Eighteen Variants of a Minibinder for a Streptococcus HAD Family Hydrolase

The target is a HAD family hydrolase from Streptococcus, and the sequence used here may be only one domain of it.

Target sequence: MEYHIFDLDGTLIDTSISHLLALRAVQKEFILNKNVKLGGNLKKNIYHLVQNKIDFSEAVRIYQRYFIQNIDKAVPLFSEVFIKNLRNTILLTGRDYVTTQALLNKFFPNYFRFIFTSDDCDKENPEQIQNVLRHIIRINTYDTVQYWGDSIVDRRLAAKIRAIYNDRSI

Starting binder, 82 residues: MKLTPEERKRAIAAIQEMLEEKYVDLELARQLREQLARYPDKIPELFDALIDSAERYPTGPGAELAQKYWLRQILYALEAQD

Backbone model:
């Protein structure tokens, strides 16, 4: 079988405006750290951004609320027709469950056989993703994987799991 | 063809306990699966996936990841029936 892994942000959907507005809402409510190195995990990024960690849960709720309020500013980047013709589709994102579901319900409802968010696994941990492939998806050694991504995290993960990488950043 | 509020609440509590205690109670999971057998939705299929995963992969980091994943999928589906 051939499996297709899709990243979400920057690959399927341009979420940059919705994301920026949600972060501005968090910035208005809480004191944020400056010069924080952010990665591919949304909740970890919010955790590192808030100066007082007791605010983390409320900061996440505010992010989610304002992201969803501005979800109409998100723009699809990928052909629906192409994805609809695939069977073994996997979403793998560093985004949280709540905003992922909102995006998928709006732009790609019922397109993915498997959905993994940062609440399920860490795509920056290739060993966890190998366990996802082996224990949840149950991919066989002769199955092939196509990976559609736009970041260095995606490219590194694709190499580690021996997927054919399709670069969407171009 | 939805669960009663009482059945749903009881199932949610059981799934939440398994998530918190980090194990799958196979006897309870099979009991819940049987109670749902006459309902035509995806929840029984999710229980089948959980049970098969827990039987095939009883221990280890991959097993824990898969059990957590299926428990969360069941929880999401139970919560969506509001």
């Amino acid at each position: 079988m051939e499996y297709h892994i899709f990243d979400l942000d920057g690959t399927l959907i341009d979420t940059s405006i919705s994301h920026l507005l949600a972060l501005r809402a968090v910035q208005k409510e809480f004191i944020l750290n400056k010069n924080v190195k952010l990665g591919g995990n949304l909740k970890k990024n919010i955790y590192h951004l808030v100066q007082n960690k007791i605010d983390f849960s409320e900061a996440v709720r505010i992010y989610q609320r304002y992201f969803i309020q501005n979800i109409d500013k998100a723009v699809p980047l990928f052909s629906e027709v192409f994805i609809k013709n695939l069977r073994n589709t996997i979403l793998l994102t560093g985004r949280d469950y709540v905003t992922t579901q909102a995006l998928l319900n709006k732009f790609f409802p019922n397109y993915f056989r498997f959905i993994f968010t940062s609440d399920d696994c860490d795509k920056e941990n290739p060993e966890q993703i190998q366990n996802v492939l082996r224990h949840i998806i149950r991919i066989n050694t002769y199955d092939t994987v196509q990976y559609w991504g736009d970041s260095i995290v995606d490219r590194r993960l694709a190499a580690k799991i021996r997927a054919i990488y399709n670069d969407r950043s171009i | 063809m939805k669960l009663t509020p009482e059945e749903r609440k009881r199932a949610i509590a059981a799934i939440q306990e398994m998530l918190e205690e980090k194990y799958v109670d196979l006897e309870l999971a099979r009991q819940l699966r049987e109670q749902l057998a006459r309902y035509p939705d995806k929840i029984p299929e999710l229980f089948d996936a959980l049970i098969d995963s827990a039987e095939r992969y009883p221990t280890g980091p991959g097993a824990e990841l898969a059990q957590k994943y299926w428990l969360r999928q069941i929880l999401y589906a139970l919560e969506a029936q509001d």

Every structure and every binding outcome described here comes from a prediction model; none of it was measured in a laboratory.

Does pairing R56→L with Y76→Q make this minibinder a better binder? In the starting design, the first running best, the binder's R56 on helix 3 lies against the target's R138, a like charge, while its Y76 on helix 4 rests on the target's Y97. The prediction is no: a far worse binder. L56 now only grazes R138, though Q76 still lies against Y97. Glutamine has no aromatic ring to offer Y97, which may contribute, but the two mutations came together and their shares can't be separated. The starting design remains the running best.

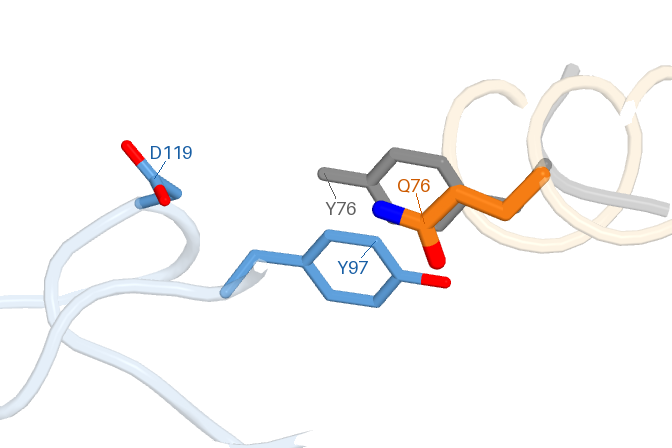
The binder's Y76→Q mutation near the target's Y97 and D119, with the old side chain in gray, the new one in orange and the target's residues in blue. Each close-up shows one of several predicted models, with close polar atoms joined by dashes; a bond that most other predictions lack is treated as absent in the text.

Comment on whether R56→Q together with Y69→R favours binding to the target. The binder's Y69, on helix 4, hydrogen-bonds through its side chain to the backbone of the target's I115 and also covers the target's F116, D120 and I136. R56 again starts out beside R138. The pair is predicted to disfavour binding, and strongly. The model finds no trustworthy placement for this variant, so its new contacts can't be read. A likely factor is the loss of tyrosine's aromatic ring from a partly greasy patch, though R56 changed too. The running best stands.

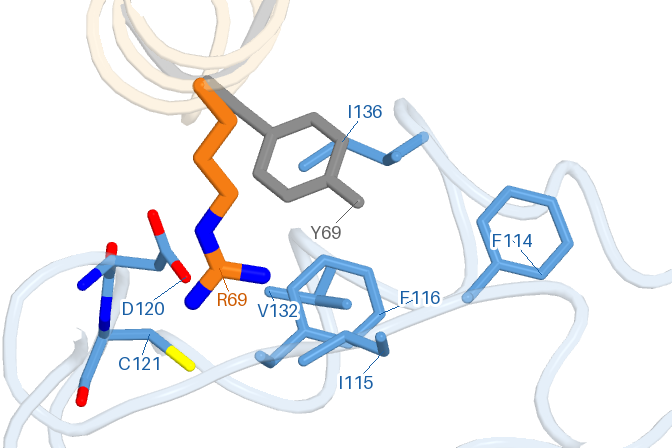
The binder's Y69→R mutation, laid onto the earlier design's pose, near the target's F114, I115, F116, D120, C121, V132 and I136.

What is the expected affinity change for the Y76→P variant? This mutation stands alone, at the helix 4 tyrosine that lies against the target's Y97. A decrease is expected, a plain one. P76 has only slight contact with Y97. Proline is smaller than tyrosine and has no aromatic ring, and it also tends to disturb a helix, so the loss probably reflects a weaker partner for Y97. The design is not carried forward.

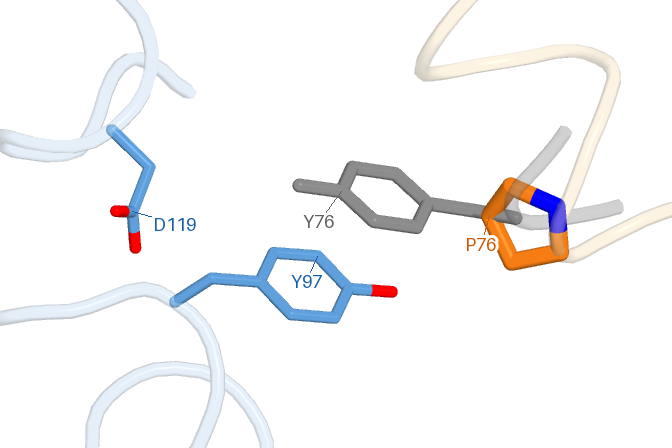
The binder's Y76→P mutation near the target's Y97 and D119.

Is binding better after S53→N and A80→E, or not? The binder's S53, on helix 3, has only slight contact with the target's H135 and R138, and its A80, late in helix 4, has no steady contact at all. Not better; the prediction is worse. That is surprising at first, because N53 gains a side-chain hydrogen bond to the backbone of H135, while E80 merely brushes Y97. Elsewhere, the binder's L65 loses its packing against the target's V132. That lost greasy contact may outweigh the new polar one, but the model doesn't show which mutation is to blame. The running best is unchanged.

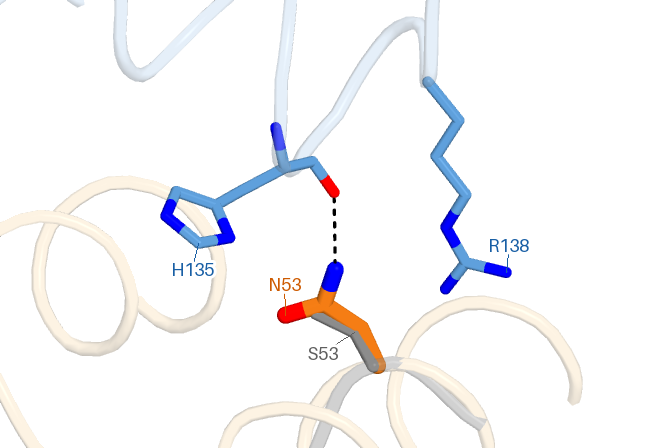
The binder's S53→N mutation near the target's H135 and R138.

Would it be possible to say how binding shifts, if at all, with R72→S and Y76→E? In the running best, the binder's R72 on helix 4 forms a salt bridge with the target's D120 and lies along D119, while Y76 covers Y97. Binding is predicted to shift sharply downward. The variant has no reliable modelled pose, so there are no new contacts to describe. Serine carries no charge to pair with D120, and glutamate has no ring for Y97, so both changes plausibly hurt. How much each contributes is unknown, and the variant is dropped.

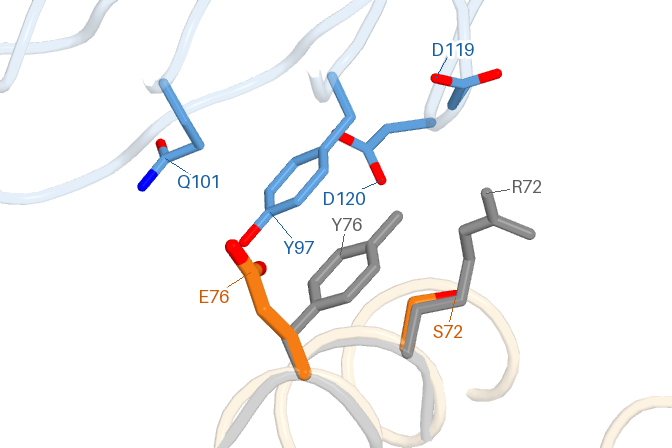
The binder's R72→S and Y76→E mutations, laid onto the earlier design's pose, near the target's Y97, Q101, D119 and D120.

Does A63→R make this a better binder? The binder's A63 sits near the start of helix 4, just touching the target's H135. No, it is predicted to be a far worse one. R63 makes no steady contact with the target, and the neighboring A66 loses its packing against both H135 and I136, even as L65 gains contact with I136. The likely reason is size: arginine is much bulkier than alanine, and the helix seems to sit less closely as a result. The running best holds.

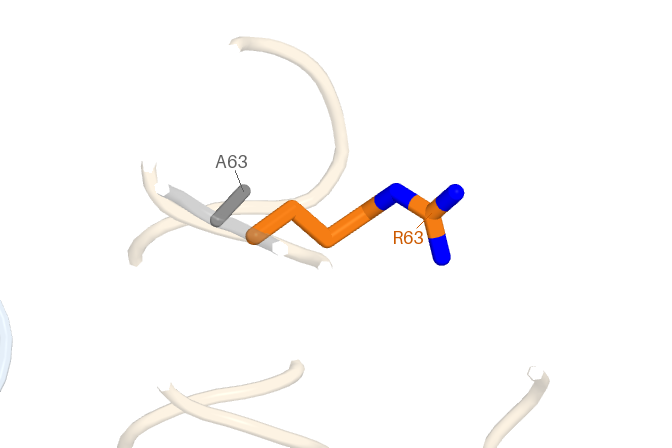
The binder's A63→R mutation, with no target residue close enough to be drawn.

Comment on whether E20→K favours or disfavours binding. The binder's E20 is on helix 1 and has no steady contact with the target. The mutation is predicted to do neither. K20 doesn't reach the target either, which fits a neutral result despite the reversed charge. The binder's R72 does lose its packing against D119 in this model, yet the overall prediction barely moves. With no gain, the running best is kept.

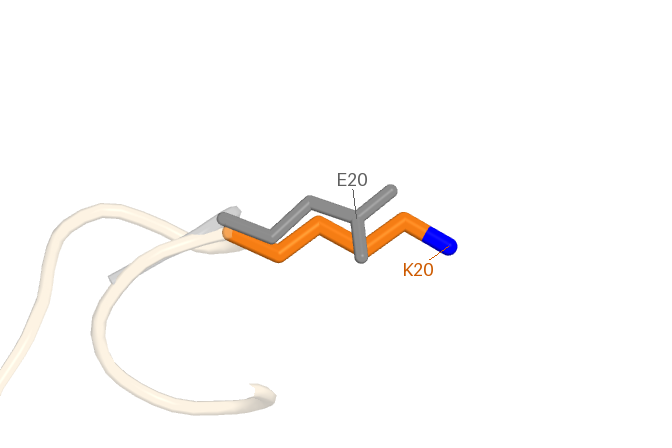
The binder's E20→K mutation, with no target residue close enough to be drawn.

What is the expected affinity change for A63→V? This is the same helix 4 alanine beside the target's H135, now given a modestly larger, uncharged side chain. A large decrease is expected. V63 has no steady contact with the target. The backbone of the binder's P61 gains a hydrogen bond to H135, but L65 loses its packing on V132 and R72 its packing on D119. Since arginine and valine both do badly here, extra bulk is a more likely culprit than charge. The running best stays put.

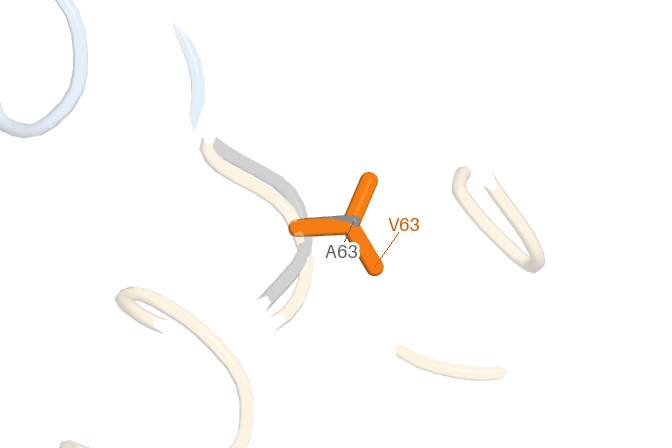
The binder's A63→V mutation, with no target residue close enough to be drawn.

Is binding better after R56→N and K68→E, or not? The binder's R56 lies against the target's R138, and its K68, on helix 4, only brushes the target's D119. Not better: the prediction is worse. Neither new side chain keeps a steady contact. The binder's Y57 moves its packing from H135 to R138, and R72 no longer lies against D119. Putting a negative charge near the acidic D119 is a plausible problem, but R56 changed at the same time, so the cause stays open. The variant is set aside.

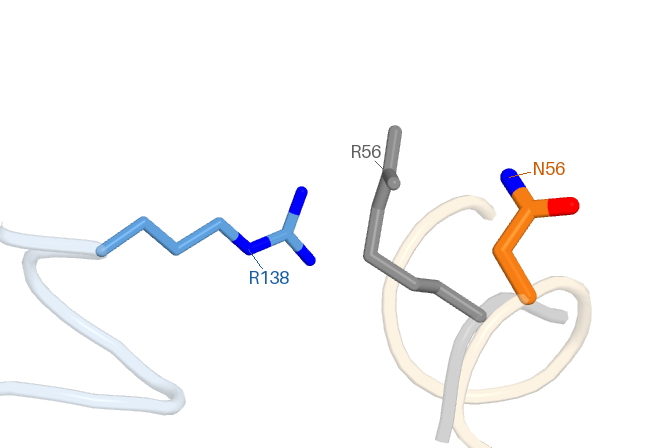
The binder's R56→N mutation near the target's R138.

How does binding shift, if at all, with Q35→R and P44→A? The binder's Q35 is on helix 2 and its P44 on helix 3, and neither has a steady contact with the target. It isn't predicted to shift noticeably. The replacements make no steady contact either, and nothing else at the interface changes, so a flat result makes sense. The running best remains in place.

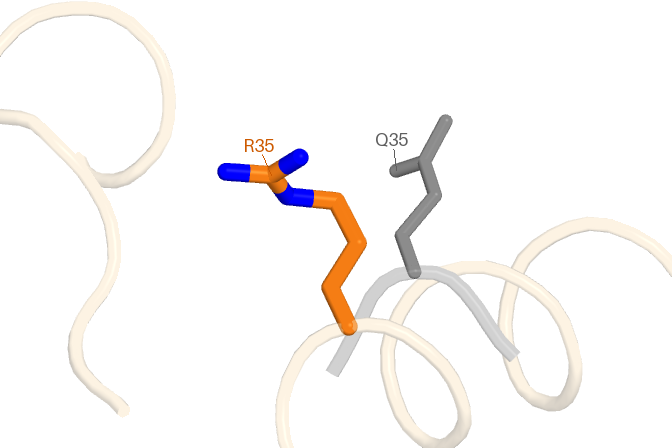
The binder's Q35→R mutation, with no target residue close enough to be drawn.

Does D52→R make this a better binder? The binder's D52, on helix 3, forms a salt bridge with the target's R138. No, the model predicts a worse one. R52 puts a positive charge close to R138, turning an attraction into a likely repulsion, and the binder's R72 also loses its packing on D119. With only one mutation made, the charge reversal is the natural explanation. The aspartate stays.

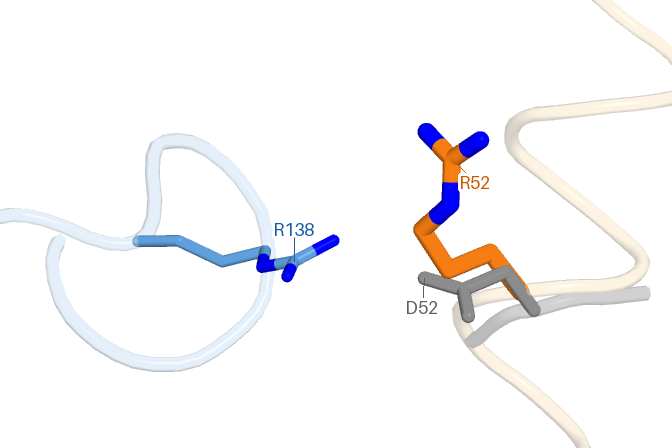
The binder's D52→R mutation near the target's R138.

Comment on whether Y69→G favours binding. Here the binder's helix 4 tyrosine, with its hydrogen bond to the backbone of the target's I115 and its cover over F116, D120 and I136, is changed by itself. The mutation is predicted to disfavour binding strongly. The model offers no dependable pose, so the new contacts are unknown. Glycine has no side chain to make the hydrogen bond or cover those residues, which probably explains much of the loss. The running best keeps its tyrosine.

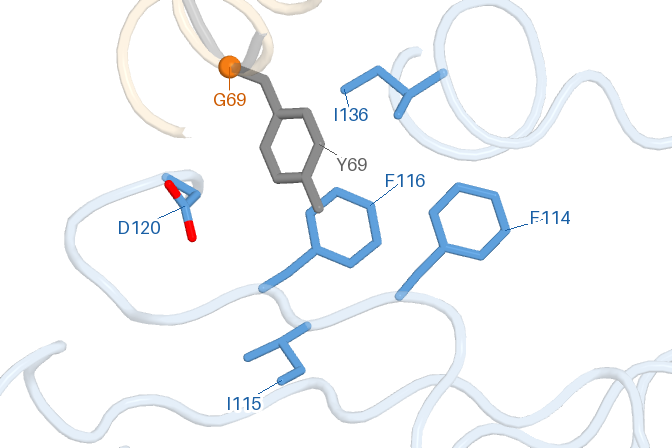
The binder's Y69→G mutation, laid onto the earlier design's pose, near the target's F114, I115, F116, D120 and I136.

What affinity change is expected for K68→H? The binder's K68 has only a light touch on the target's D119. None to speak of is predicted. H68 touches D119 just as lightly, so little seems to ride on this exchange of one polar side chain for another. The running best is not replaced.

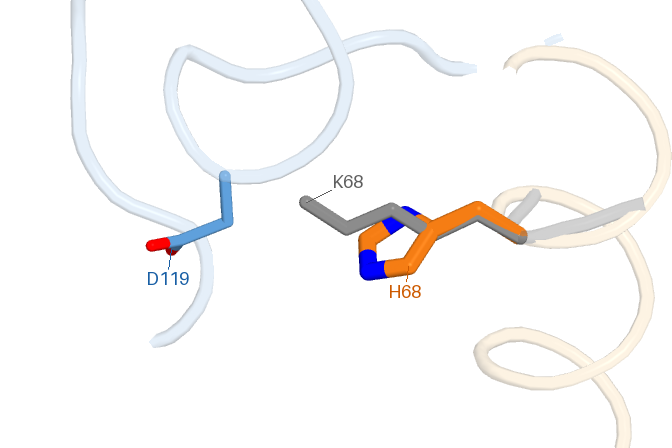
The binder's K68→H mutation near the target's D119.

Is binding better after G62→A and L65→I, or not? On helix 4, the binder's G62 only skims the target's N131 and H135, while its L65 packs against N131 and V132. Not better: the prediction is far worse. A62 now packs against H135, but I65 has only a loose hold on N131 and I136, and A66 loses its contacts with H135 and I136. Isoleucine is as greasy as leucine but shaped differently, so fit may matter here. The two mutations can't be told apart, and the variant is discarded.

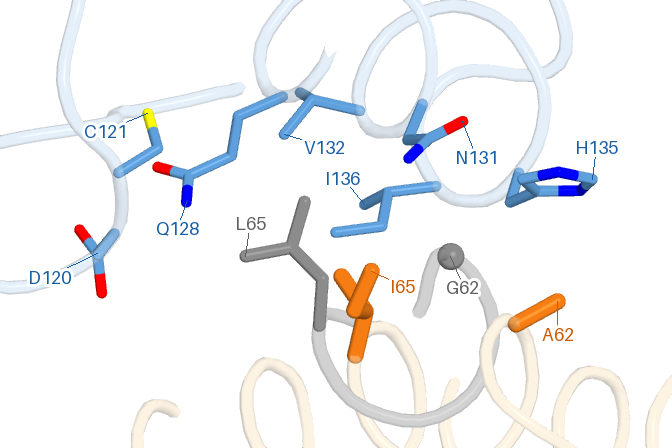
The binder's G62→A and L65→I mutations near the target's D120, C121, Q128, N131, V132, H135 and I136.

How might binding shift with L65→W? This changes only the binder's leucine that packs against the target's N131 and V132. It is predicted to shift far downward. No credible pose emerges, so the tryptophan's contacts can't be described. Tryptophan is greasy too, but much larger, and a likely reading is that this spot has no room for it. The leucine is retained.

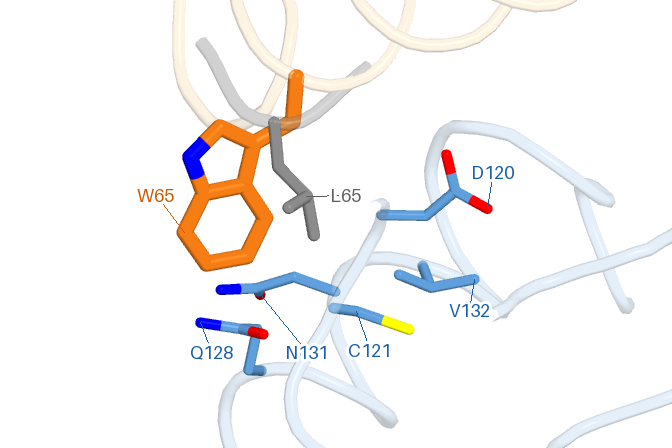
The binder's L65→W mutation near the target's D120, C121, Q128, N131 and V132.

Does R56→I with L65→K make a better binder? The binder's R56 starts beside the target's R138, and L65 against N131 and V132. No, a far worse one is predicted, again without a pose firm enough to read. Lysine puts a charge where a greasy side chain had packed, a plausible source of trouble, though R56→I may share the blame. The running best is still the starting design.

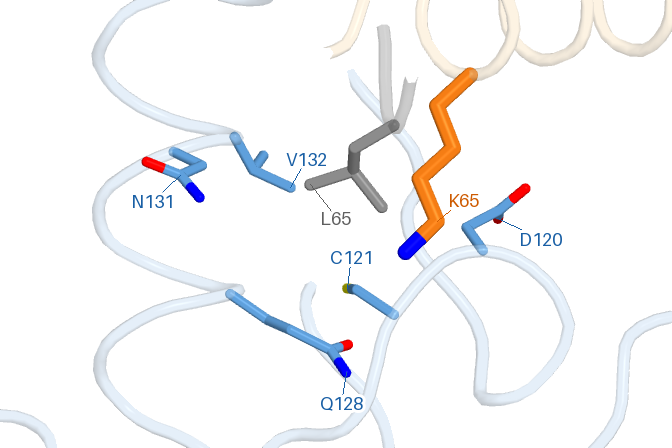
The binder's L65→K mutation near the target's D120, C121, Q128, N131 and V132.

Comment on whether E21→P and Y57→F favour or disfavour binding. The binder's E21 is in a loop with no steady contact with the target; its Y57, in another loop, packs against the target's H135. Together they are predicted to favour binding. P21 still makes no steady contact, F57 keeps the packing on H135, and R72 loses its packing on D119. Phenylalanine keeps the aromatic ring and drops only the hydroxyl, which fits the preserved contact, but the contacts don't explain the gain or show which mutation brings it. Both are carried forward in a new running best.

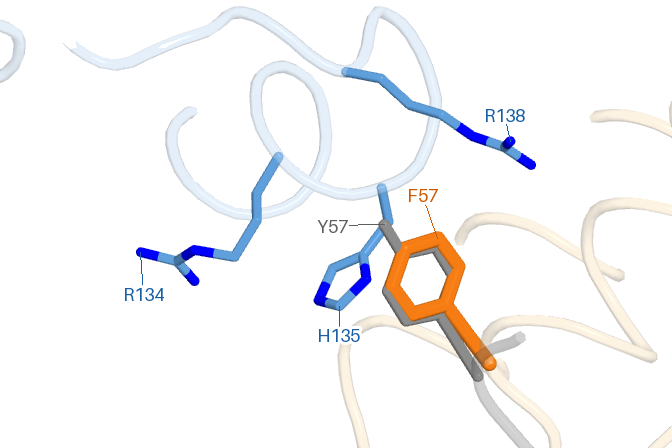
The binder's Y57→F mutation near the target's R134, H135 and R138.

What is the expected affinity change when Q73→R is added to that new running best? The binder's Q73, on helix 4, just brushes the target's D120. An increase is expected. R73 forms a salt bridge with D120, and this pairing of opposite charges is the likely reason for the gain, since nothing else was mutated. This variant becomes the running best.

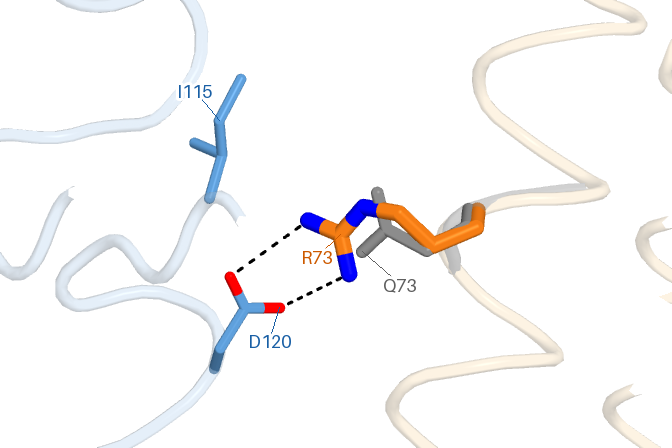
The binder's Q73→R mutation near the target's I115 and D120.

The overall best is therefore the starting design plus E21→P, Y57→F and Q73→R.

Final binder: MKLTPEERKRAIAAIQEMLEPKYVDLELARQLREQLARYPDKIPELFDALIDSAERFPTGPGAELAQKYWLRRILYALEAQD

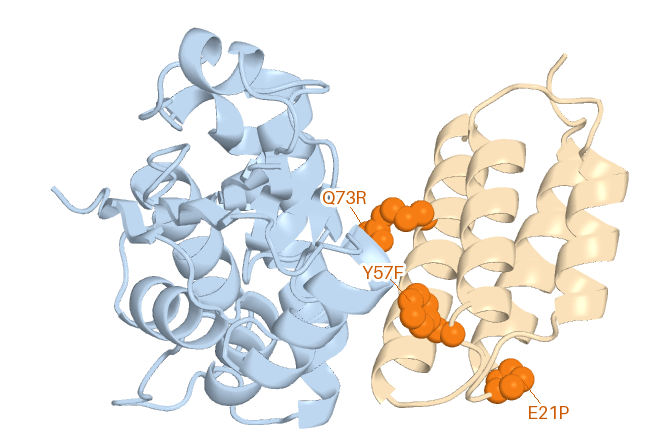
The whole final complex, with the target in pale blue, the binder in pale orange and the side chains that differ from the start shown as orange spheres.

What does this target want from a binder? The predictions favor a helix 4 that lies close against it. Y69 is central: its aromatic side chain covers F116, D120 and I136 and hydrogen-bonds to the backbone of I115, and glycine alone is enough to ruin the prediction. Position 65 favors leucine. Tryptophan fails there on its own, while isoleucine and lysine fail only in company with other mutations. Position 63 should stay small, as both valine and arginine are predicted to be costly. At position 76 an aromatic partner for Y97 looks best; proline alone does worse, and the glutamine and glutamate results are mixed with other changes.

Charge matters at the edges. The target's D120 favors positive side chains, with R73 a predicted gain and R72 also bridging to it, though R72 was never tested alone. The target's R138 favors the negative D52, and a positive charge there is best avoided. R56 is less certain: every variant that replaced it did worse, but always alongside another mutation. An aromatic ring at position 57 keeps its packing on H135, although the benefit of phenylalanine can't be separated from E21→P. Away from the interface, changes such as E20→K, or Q35→R with P44→A, are predicted to matter little.